# Side-chain swaps in a minibinder against a YopX family protein

Target, a YopX family protein from Bacillota: MIPKFRAWDTYEKEMLENVTPLFDDSNSMIAIITEFQIKGSAGTSEIEIESYDTTLNWDEFPYILMRSTGLKDTNGIESWEGNYLTKEGCWPFFIEWIENEGCLMAVPVNSVQKTNWKPVSVKELLDKGYVNNSNIYENPELLEGQNEYR

Starting binder, 94 residues: SLRQDLPGVEIVITYPRRGGRWEFSVSVRGRRFDPDDPALREALAEALARGLREEIREEGEPVDEADVARKVALAVTVVEQTQRLVEAILEEFN

Here is the predicted structure of the unmutated complex.
Amino acid sequence: MIPKFRAWDTYEKEMLENVTPLFDDSNSMIAIITEFQIKGSAGTSEIEIESYDTTLNWDEFPYILMRSTGLKDTNGIESWEGNYLTKEGCWPFFIEWIENEGCLMAVPVNSVQKTNWKPVSVKELLDKGYVNNSNIYENPELLEGQNEYR
Amino acid sequence: SLRQDLPGVEIVITYPRRGGRWEFSVSVRGRRFDPDDPALREALAEALARGLREEIREEGEPVDEADVARKVALAVTVVEQTQRLVEAILEEFN
């Protein structure tokens, strides 16, 4: 499976789909590629890069990278890191990388300290009918509305 | 933007019109392009440095050679990694 990425452009306030991050030998992200053209002659060893659009990490790097879970909700919408997962009458979640689990999981949306909450499986919520409903970058205010369920 | 012509290499650099975002494109003419070829790497680095210095001077700013060297090294690394990615993609389909 090939990992898929999208990027939030914090300068233009827009989501860039299908981006490719580039890293140096120290695993620092040095660029993202938003598109490129490749030319090659069939049946030869000739390779030509015609052009590509990229943004370099020189002085300011305005992109926040997000990974796909590879999962879709019942509406066929792919679930991405940062997405809210909602179901009518149920507590909302958002998708976050959980370091000690080494994967993307769902975390309850709340501003209250709830030390007993555990990350839950994204697949499990999608199987229960939760659907994608915006994300923390396009609608950050939804993190602040935690009281709507209590 | 800048256009640089070298033997077997054509480089076009497009600078962003605003913000801190840069775009550039590299076109290399030839049957084979090896990103590890020292001559091509040096030619690319020299063309990028020349173009970047010209752009800085056109903006009315003094040229900081250490800063130019840092930016050129990054841009060369991006070109090399992009070409390795393309080679990996083509190998996957062949």
């Amino acid at each position: 499976m090939i990992p898929k990425f999208r990027a939030w452009d914090t300068y233009e306030k827009e989501m860039l789909e299908n981006v490719t991050p580039l890293f140096d030998d120290s695993n620092s992200m040095i660029a993202i590629i938003t598109e490129f053209q490749i030319k090659g002659s069939a049946g030869t060893s000739e390779i030509e890069i015609e052009s590509y659009d990229t943004t370099l990490n020189w002085d300011e790097f305005p992109y926040i990278l997000m990974r796909s879970t590879g999962l879709k909700d019942t509406n066929g919408i792919e679930s991405w890191e940062g997405n809210y997962l909602t179901k009518e009458g149920c507590w909302p979640f958002f998708i976050e990388w959980i370091e000690n689990e080494g994967c993307l999981m769902a975390v309850p949306v709340n501003s209250v300290q709830k030390t007993n909450w555990k990350p839950v499986s994204v697949k499990e919520l999608l199987d229960k009918g939760y659907v994608n409903n915006s994300n923390i970058y396009e609608n950050p205010e939804l993190l602040e509305g935690q009281n709507e369920y209590r | 933007s800048l256009r640089q012509d070298l033997p077997g290499v054509e480089i076009v650099i497009t600078y962003p019109r605003r913000g801190g975002r840069w775009e550039f494109s590299v076109s290399v003419r030839g049957r084979r392009f090896d990103p590890d070829d020292p001559a091509l790497r040096e030619a690319l680095a020299e063309a990028l440095a020349r173009g970047l210095r010209e752009e800085i001077r056109e903006e009315g700013e003094p040229v900081d050679e250490a800063d130019v060297a840092r930016k050129v090294a990054l841009a060369v690394t991006v070109v090399e990694q992009t070409q390795r990615l393309v080679e990996a993609i083509l190998e996957e389909f062949n």

The site is a largely hydrophobic surface of target strands and loops. At the start, the binder's helix 2 runs from target W58 and D59, across L56, I30, L22 and I33, to F36 and I47, while its strand 3 meets target T54 and L56. All structures and effects on binding are a prediction model's presumably reasonable guesses, and none is measured. Each round alters the reference, the best design so far.

## Round 1: V28T/T82S

Binder V28, on strand 3, grazes target I49, and T82, on helix 2, rests against target I33 and Y52. The pair comes out far ahead in the prediction and becomes the reference.

S82 keeps I33 and hydrogen-bonds to target T54, while T28 only brushes Y52. The binder's R70 and K71 lose their salt bridges to target D59. A smaller hydroxyl side chain may let the helix settle more closely, though neither swap is tested alone.

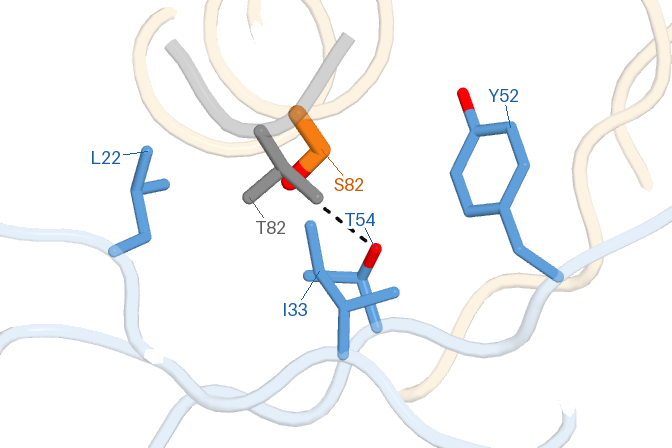
T82S near target L22, I33, Y52 and T54, with the old side chain gray, the new one orange and target residues blue. Each close-up shows one of several predicted models, with close polar atoms joined by dashes; only those that persist from model to model count as bonds in the text.

## Round 2: T28V/K71Y

Binder T28 lightly touches target Y52. K71, on helix 2, lies against target W58 and hydrogen-bonds to it through its own backbone. In the prediction this variant falls far behind.

The model finds no reliable placement for it. Valine merely restores a starting residue, so the stronger suspect is tyrosine, whose ring may fit poorly beside W58.

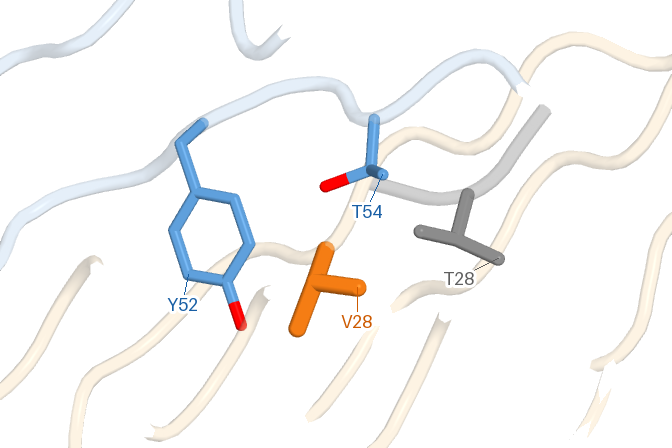
T28V with target Y52 and T54.

## Round 3: W22F/A75I

Binder W22, in a loop, grazes target D59, and A75, on helix 2, just reaches target L56 and W58. The result is far behind the reference in the prediction.

Both new side chains meet W58, but the binder shifts, losing the hydrogen bonds from K71 to W58 and from S82 to T54. Branched isoleucine may prop the helix away from its earlier position.

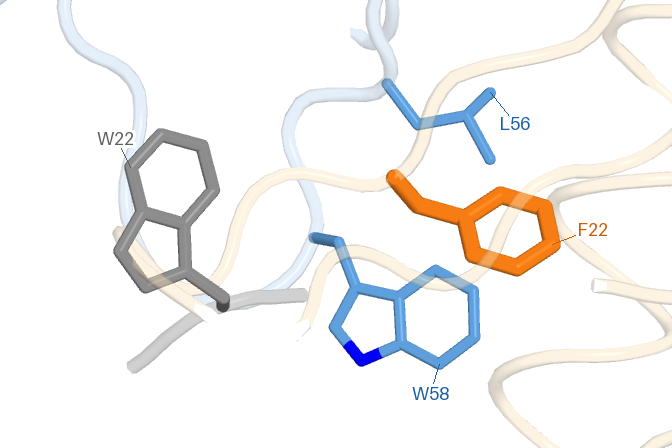
W22F with target L56 and W58.

## Round 4: F24A/L74F

Binder F24, on strand 3, and L74, on helix 2, both lean on target W58. This design comes out ahead in the prediction, and both swaps are carried forward.

F74 spans target I30, L56 and W58. A24 touches L56 and W58 and forms a backbone hydrogen bond with L56. Moving the ring from strand to helix plausibly keeps the hydrophobic patch covered while letting the binder's strand pair with the target's.

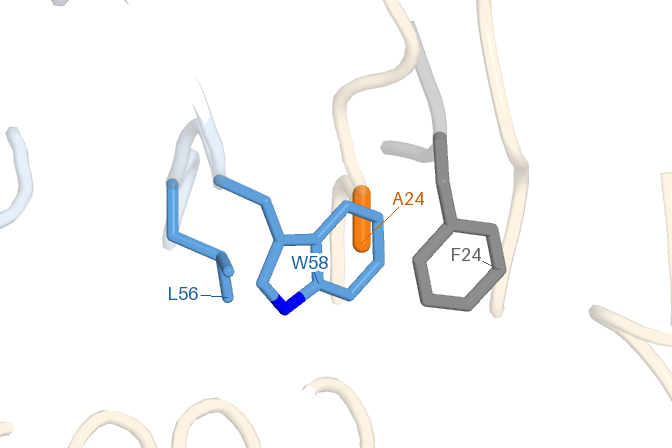
F24A with target L56 and W58.

## Round 5: E23R/S82I

Binder E23, on strand 3, hydrogen-bonds to target N57, and S82 touches target I33 and hydrogen-bonds to T54. The prediction puts the pair far behind.

R23 scarcely reaches target T55. I82 adds contact with target L22 and Y52 but has no hydroxyl for T54, and the backbone bonds from binder A24 and V26 to target L56 and T54 disappear. Either swap could be disturbing the strand pairing, which the extra hydrophobic contact apparently cannot replace.

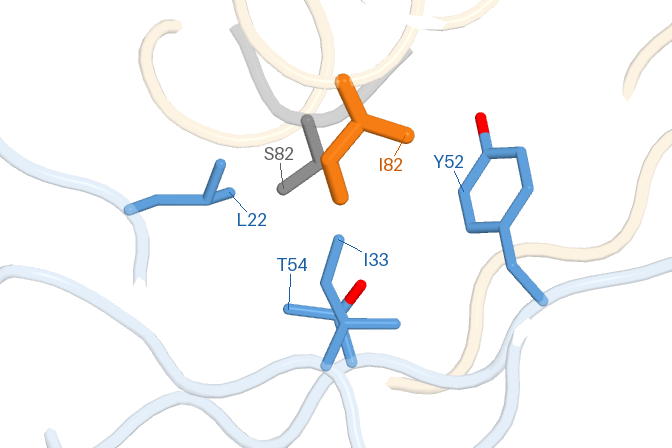
S82I with target L22, I33, Y52 and T54.

## Round 6: L85V/N94E

Binder L85, on helix 2, covers target T20 and L22, and the terminal N94 hydrogen-bonds to the backbone of target I47. The variant comes out about level in the prediction, so the reference stays.

V85 keeps L22 and trades T20 for I33, while E94 only skims I47. A smaller aliphatic residue seems adequate at 85, and the terminal bond looks dispensable.

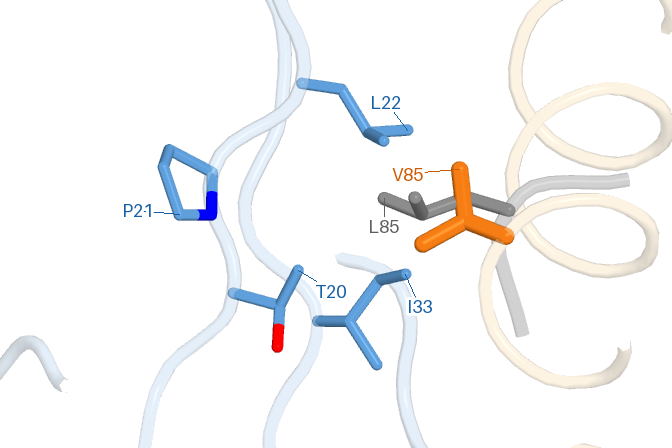
L85V with target T20, P21, L22 and I33.

## Round 7: W22Y/K71V

Binder W22 and K71 both lie against target W58, with K71 also making its backbone hydrogen bond. The swaps leave the design far behind in the prediction.

No dependable pose emerges. Tyrosine offers less ring surface than tryptophan, and valine is short and poorly suited to a helix, so either could undo the fit around W58.

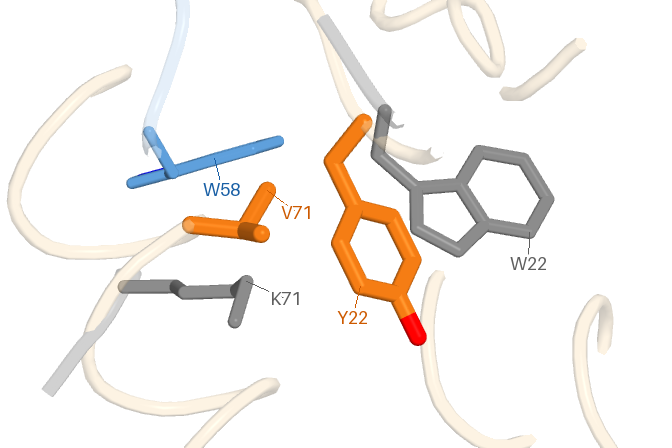
W22Y/K71V with target W58.

## Round 8: S82L/L85Y

Binder S82 sits against target I33 and bonds to T54, and L85, a turn further along, touches target T20 and L22. This variant lands far behind in the prediction.

The model cannot position it with confidence. Both side chains grow on the same helix face, so crowding is plausible. As in round 5, position 82 gains bulk and loses its hydroxyl.

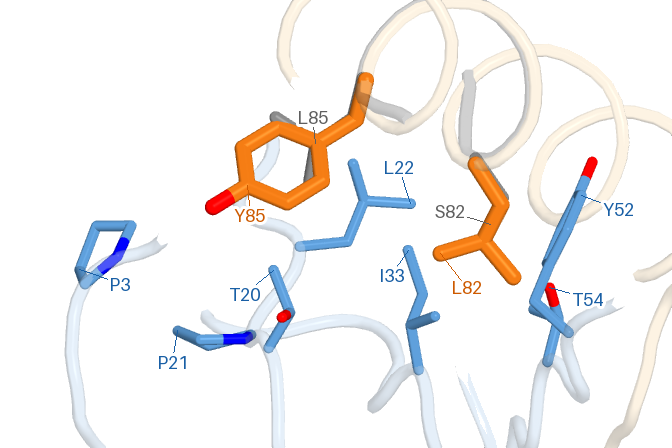
S82L/L85Y with target P3, T20, P21, L22, I33, Y52 and T54.

## Round 9: K71Q/Q81L

Binder K71 contacts target W58, and Q81, on helix 2, rests on target L22. The prediction places the design far behind the reference.

Q71 still touches and hydrogen-bonds to W58, and L81 keeps L22. However, binder Y15 and L52 leave W58, and E23 loses its bond to target N57. The surroundings of W58 seem to loosen, although the swapped residues' own contacts do not show why.

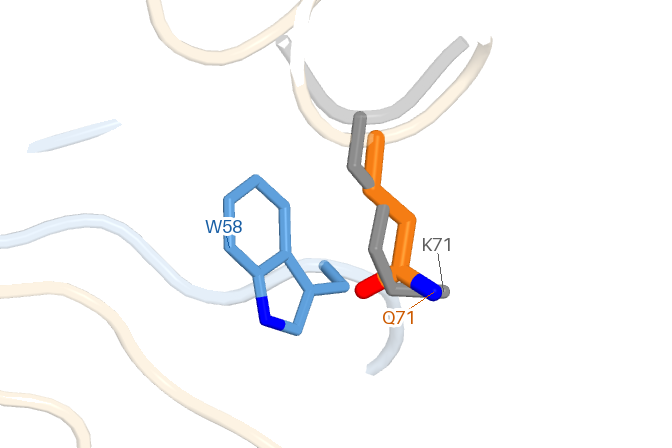
K71Q with target W58.

## Round 10: K71I/A75L

Binder K71 lies along target W58, and A75, a turn away, touches target L56. Together the swaps come out far behind in the prediction.

I71 has no stable target contact, and L75 reaches only L56. Backbone bonds from binder T28 and G30 to target Y52 and E50 are lost. Added bulk at 75 or the loss of the W58 contact may tilt the binder enough to open the strand pairing.

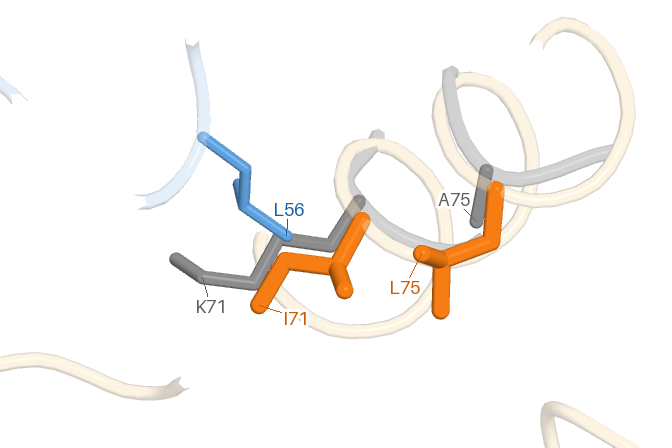
K71I/A75L with target L56.

## Round 11: R31Q/A75L

Binder R31, in a loop, grazes target I49, and A75 touches target L56. The pair trails far behind in the prediction.

Q31 makes no lasting contact. L75 adds W58, but binder E23 leaves target N57 and R21 leaves target D59. Since K71 is intact and R31 had little contact to lose, suspicion falls on the larger residue at 75.

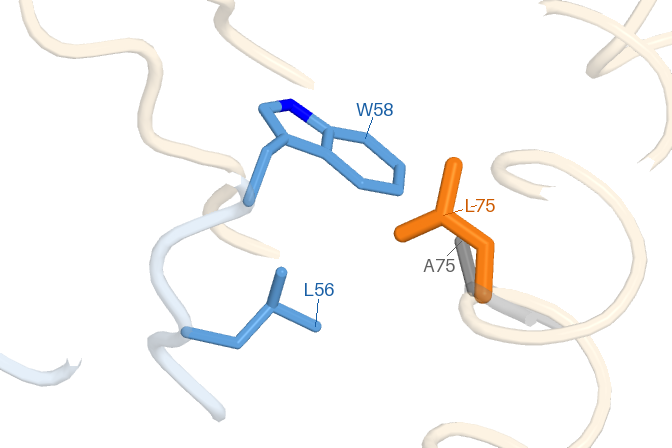
A75L with target L56 and W58.

## Round 12: V78H/N94L

Binder V78, midway along helix 2, sits on target I30 and L56, and N94 bonds to the backbone of target I47. In the prediction, the variant ends far behind.

Its placement on the target is uncertain. Round 6 suggests that the N94 bond can be spared, so the likelier cause is a polar histidine ring pressed into an aliphatic patch.

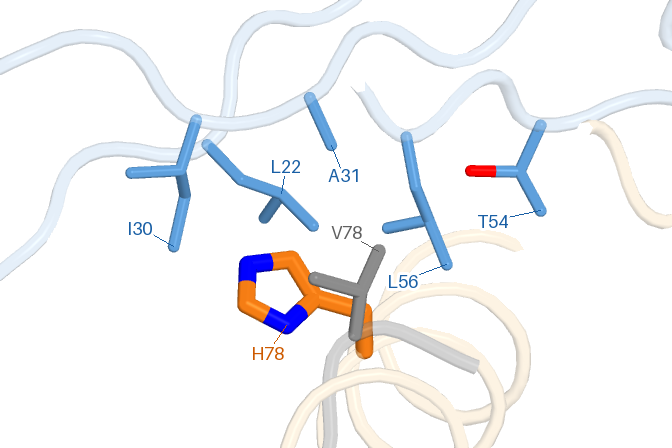
V78H with target L22, I30, A31, T54 and L56.

## Round 13: K71Q/A75F

Binder K71 touches target W58 and bonds to it through the backbone, while A75 touches target L56. This combination comes out far behind in the prediction.

Q71 stays on W58 without the bond, and F75 stays on L56. Binder A24 loses its packing against both, and Y15 leaves W58. The new ring may wedge the surfaces apart, though K71Q also appears in round 9 and could share the cost.

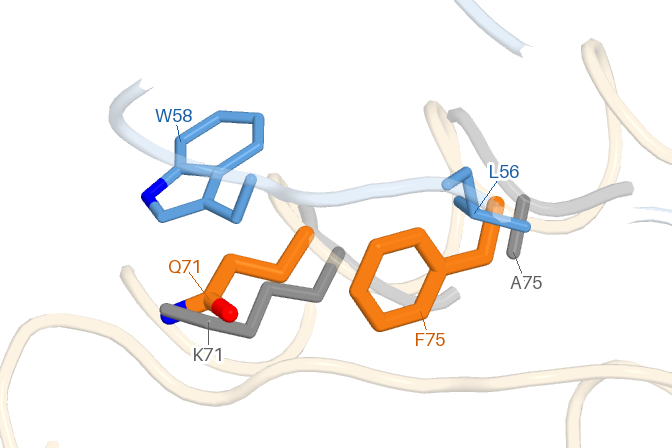
K71Q/A75F with target L56 and W58.

## Round 14: T28M/Q81M

Binder T28 lies against target Y52 and pairs with its backbone, and Q81 touches target L22. The prediction shows essentially no change, and neither swap is kept.

M28 preserves both interactions with Y52. M81 adds target I30, while binder L85 loses target T20. Both positions appear to have room for a flexible side chain.

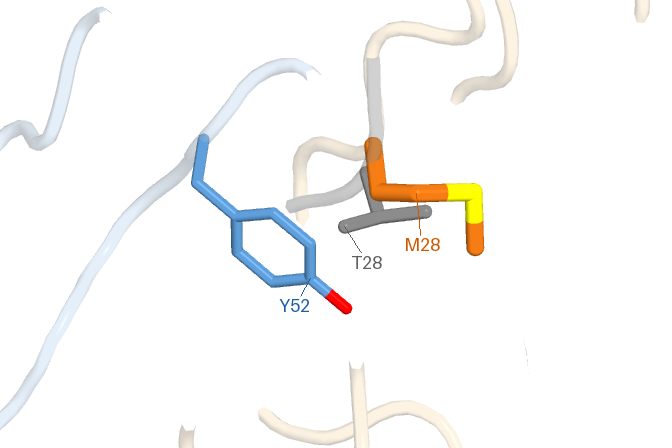
T28M with target Y52.

## Round 15: A24K/Q81I

Binder A24 touches target L56 and W58 and pairs with the L56 backbone, while Q81 rests on target L22. The design drops far behind in the prediction.

I81 keeps L22, but K24 retains only W58, from which binder Y15 and W22 withdraw. Like the original phenylalanine, lysine lacks the backbone bond to L56, suggesting that a large residue here obstructs pairing.

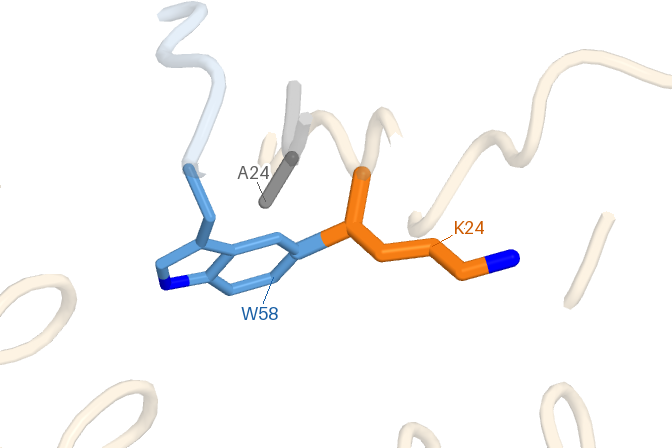
A24K with target W58.

## Round 16: F74R/I89F

Binder F74 covers target I30, L56 and W58, and I89, late in helix 2, touches target I2 and F36. These swaps come out far behind in the prediction.

R74 gives up that packing for a hydrogen bond to the backbone of target N57, and F89 trades F36 for I49. Replacing the ring over a hydrophobic patch with a charge is the likely cost, though F89 may contribute.

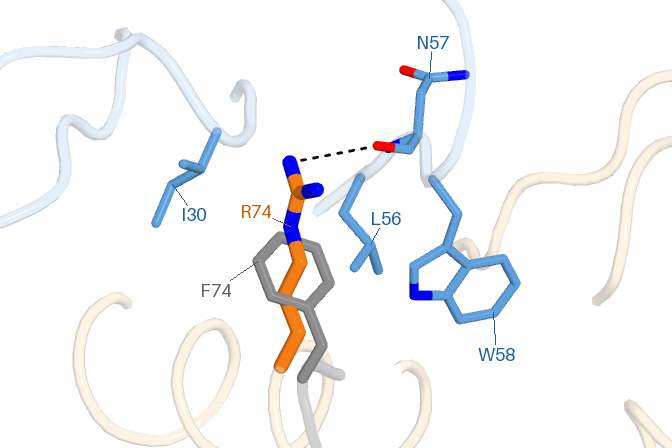
F74R with target I30, L56, N57 and W58.

## Round 17: R18E/T28V

Binder R18, in a loop, forms a salt bridge with target D9 and lies against Y11. T28 touches target Y52 and pairs with its backbone. The variant comes out ahead in the prediction and becomes the reference.

E18 loses the bridge and only brushes Y11, while V28 keeps both interactions with Y52. Binder W22 gains backbone hydrogen bonds with target W58 and D59. Releasing the loop from D9 may let the pairing extend, or valine may favor the strand. Its acceptance here further implicates K71Y in round 2.

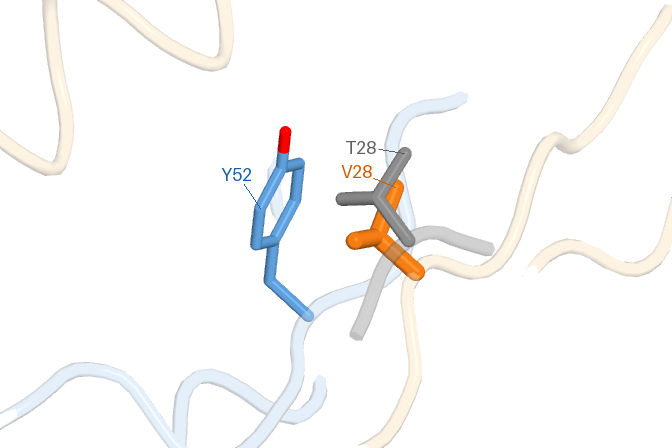
T28V with target Y52.

## Round 18: E23Q/S25T

On binder strand 3, E23 touches target T55 and hydrogen-bonds to Y63, and S25 hydrogen-bonds to T55. The pair is about even with the reference in the prediction and is not adopted.

Both bonds persist, with Q23 adding contact with target N57 and T25 with target D53. Hydrogen bonding seems to matter more here than the charge at 23.

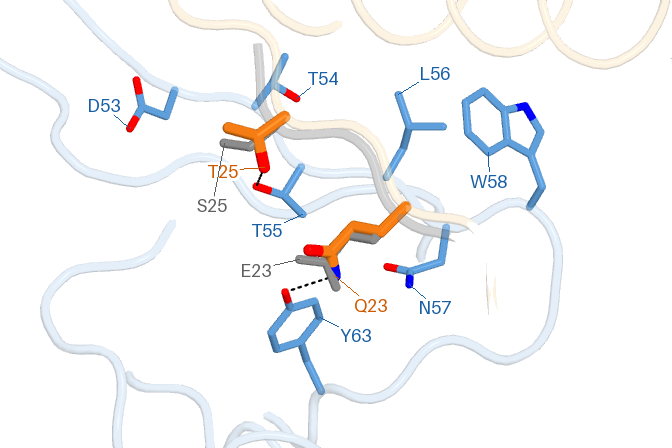
E23Q/S25T with target D53, T54, T55, L56, N57, W58 and Y63.

## The resulting design

The best design comes from round 17 and differs from the start by R18E/F24A/L74F/T82S. It comes out far ahead of the start in the prediction, with a confidently modelled interface.

Final binder: SLRQDLPGVEIVITYPREGGRWEASVSVRGRRFDPDDPALREALAEALARGLREEIREEGEPVDEADVARKVAFAVTVVEQSQRLVEAILEEFN

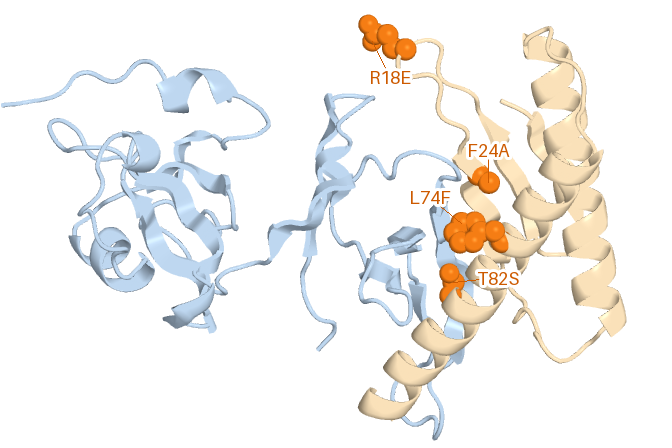
The final complex, with the target pale blue, the binder pale orange and side chains that differ from the start as orange spheres.

## What the target wants from a binder

The predictions favor a paired strand beside a closely seated helix, although every swap is tested with a partner and individual roles remain inferences. Binder residues 22, 24, 26, 28 and 30 form backbone bonds with target W58, L56, T54, Y52 and E50. Alanine at 24 appears to leave room for this pairing, and polar side chains at 23 and 25 bond to target Y63 and T55.

Around target I30, L56 and W58, the favored binder residues are W22, K71, aromatic F74, small A75 and aliphatic V78. Position 82 favors serine, which is small and bonds to target T54. Beyond it, binder L85, V86, I89 and L90 provide hydrophobic cover for target L22, I33, F36, I47 and I49. Binder positions 28, 81, 85 and 94 tolerate some substitutions.

The predictions argue against replacing the binder's K71 or W22, adding bulk at 24, 75 or 82, and placing polar or charged groups at 74 or 78. Extra side-chain contact does not appear to compensate for lost backbone pairing.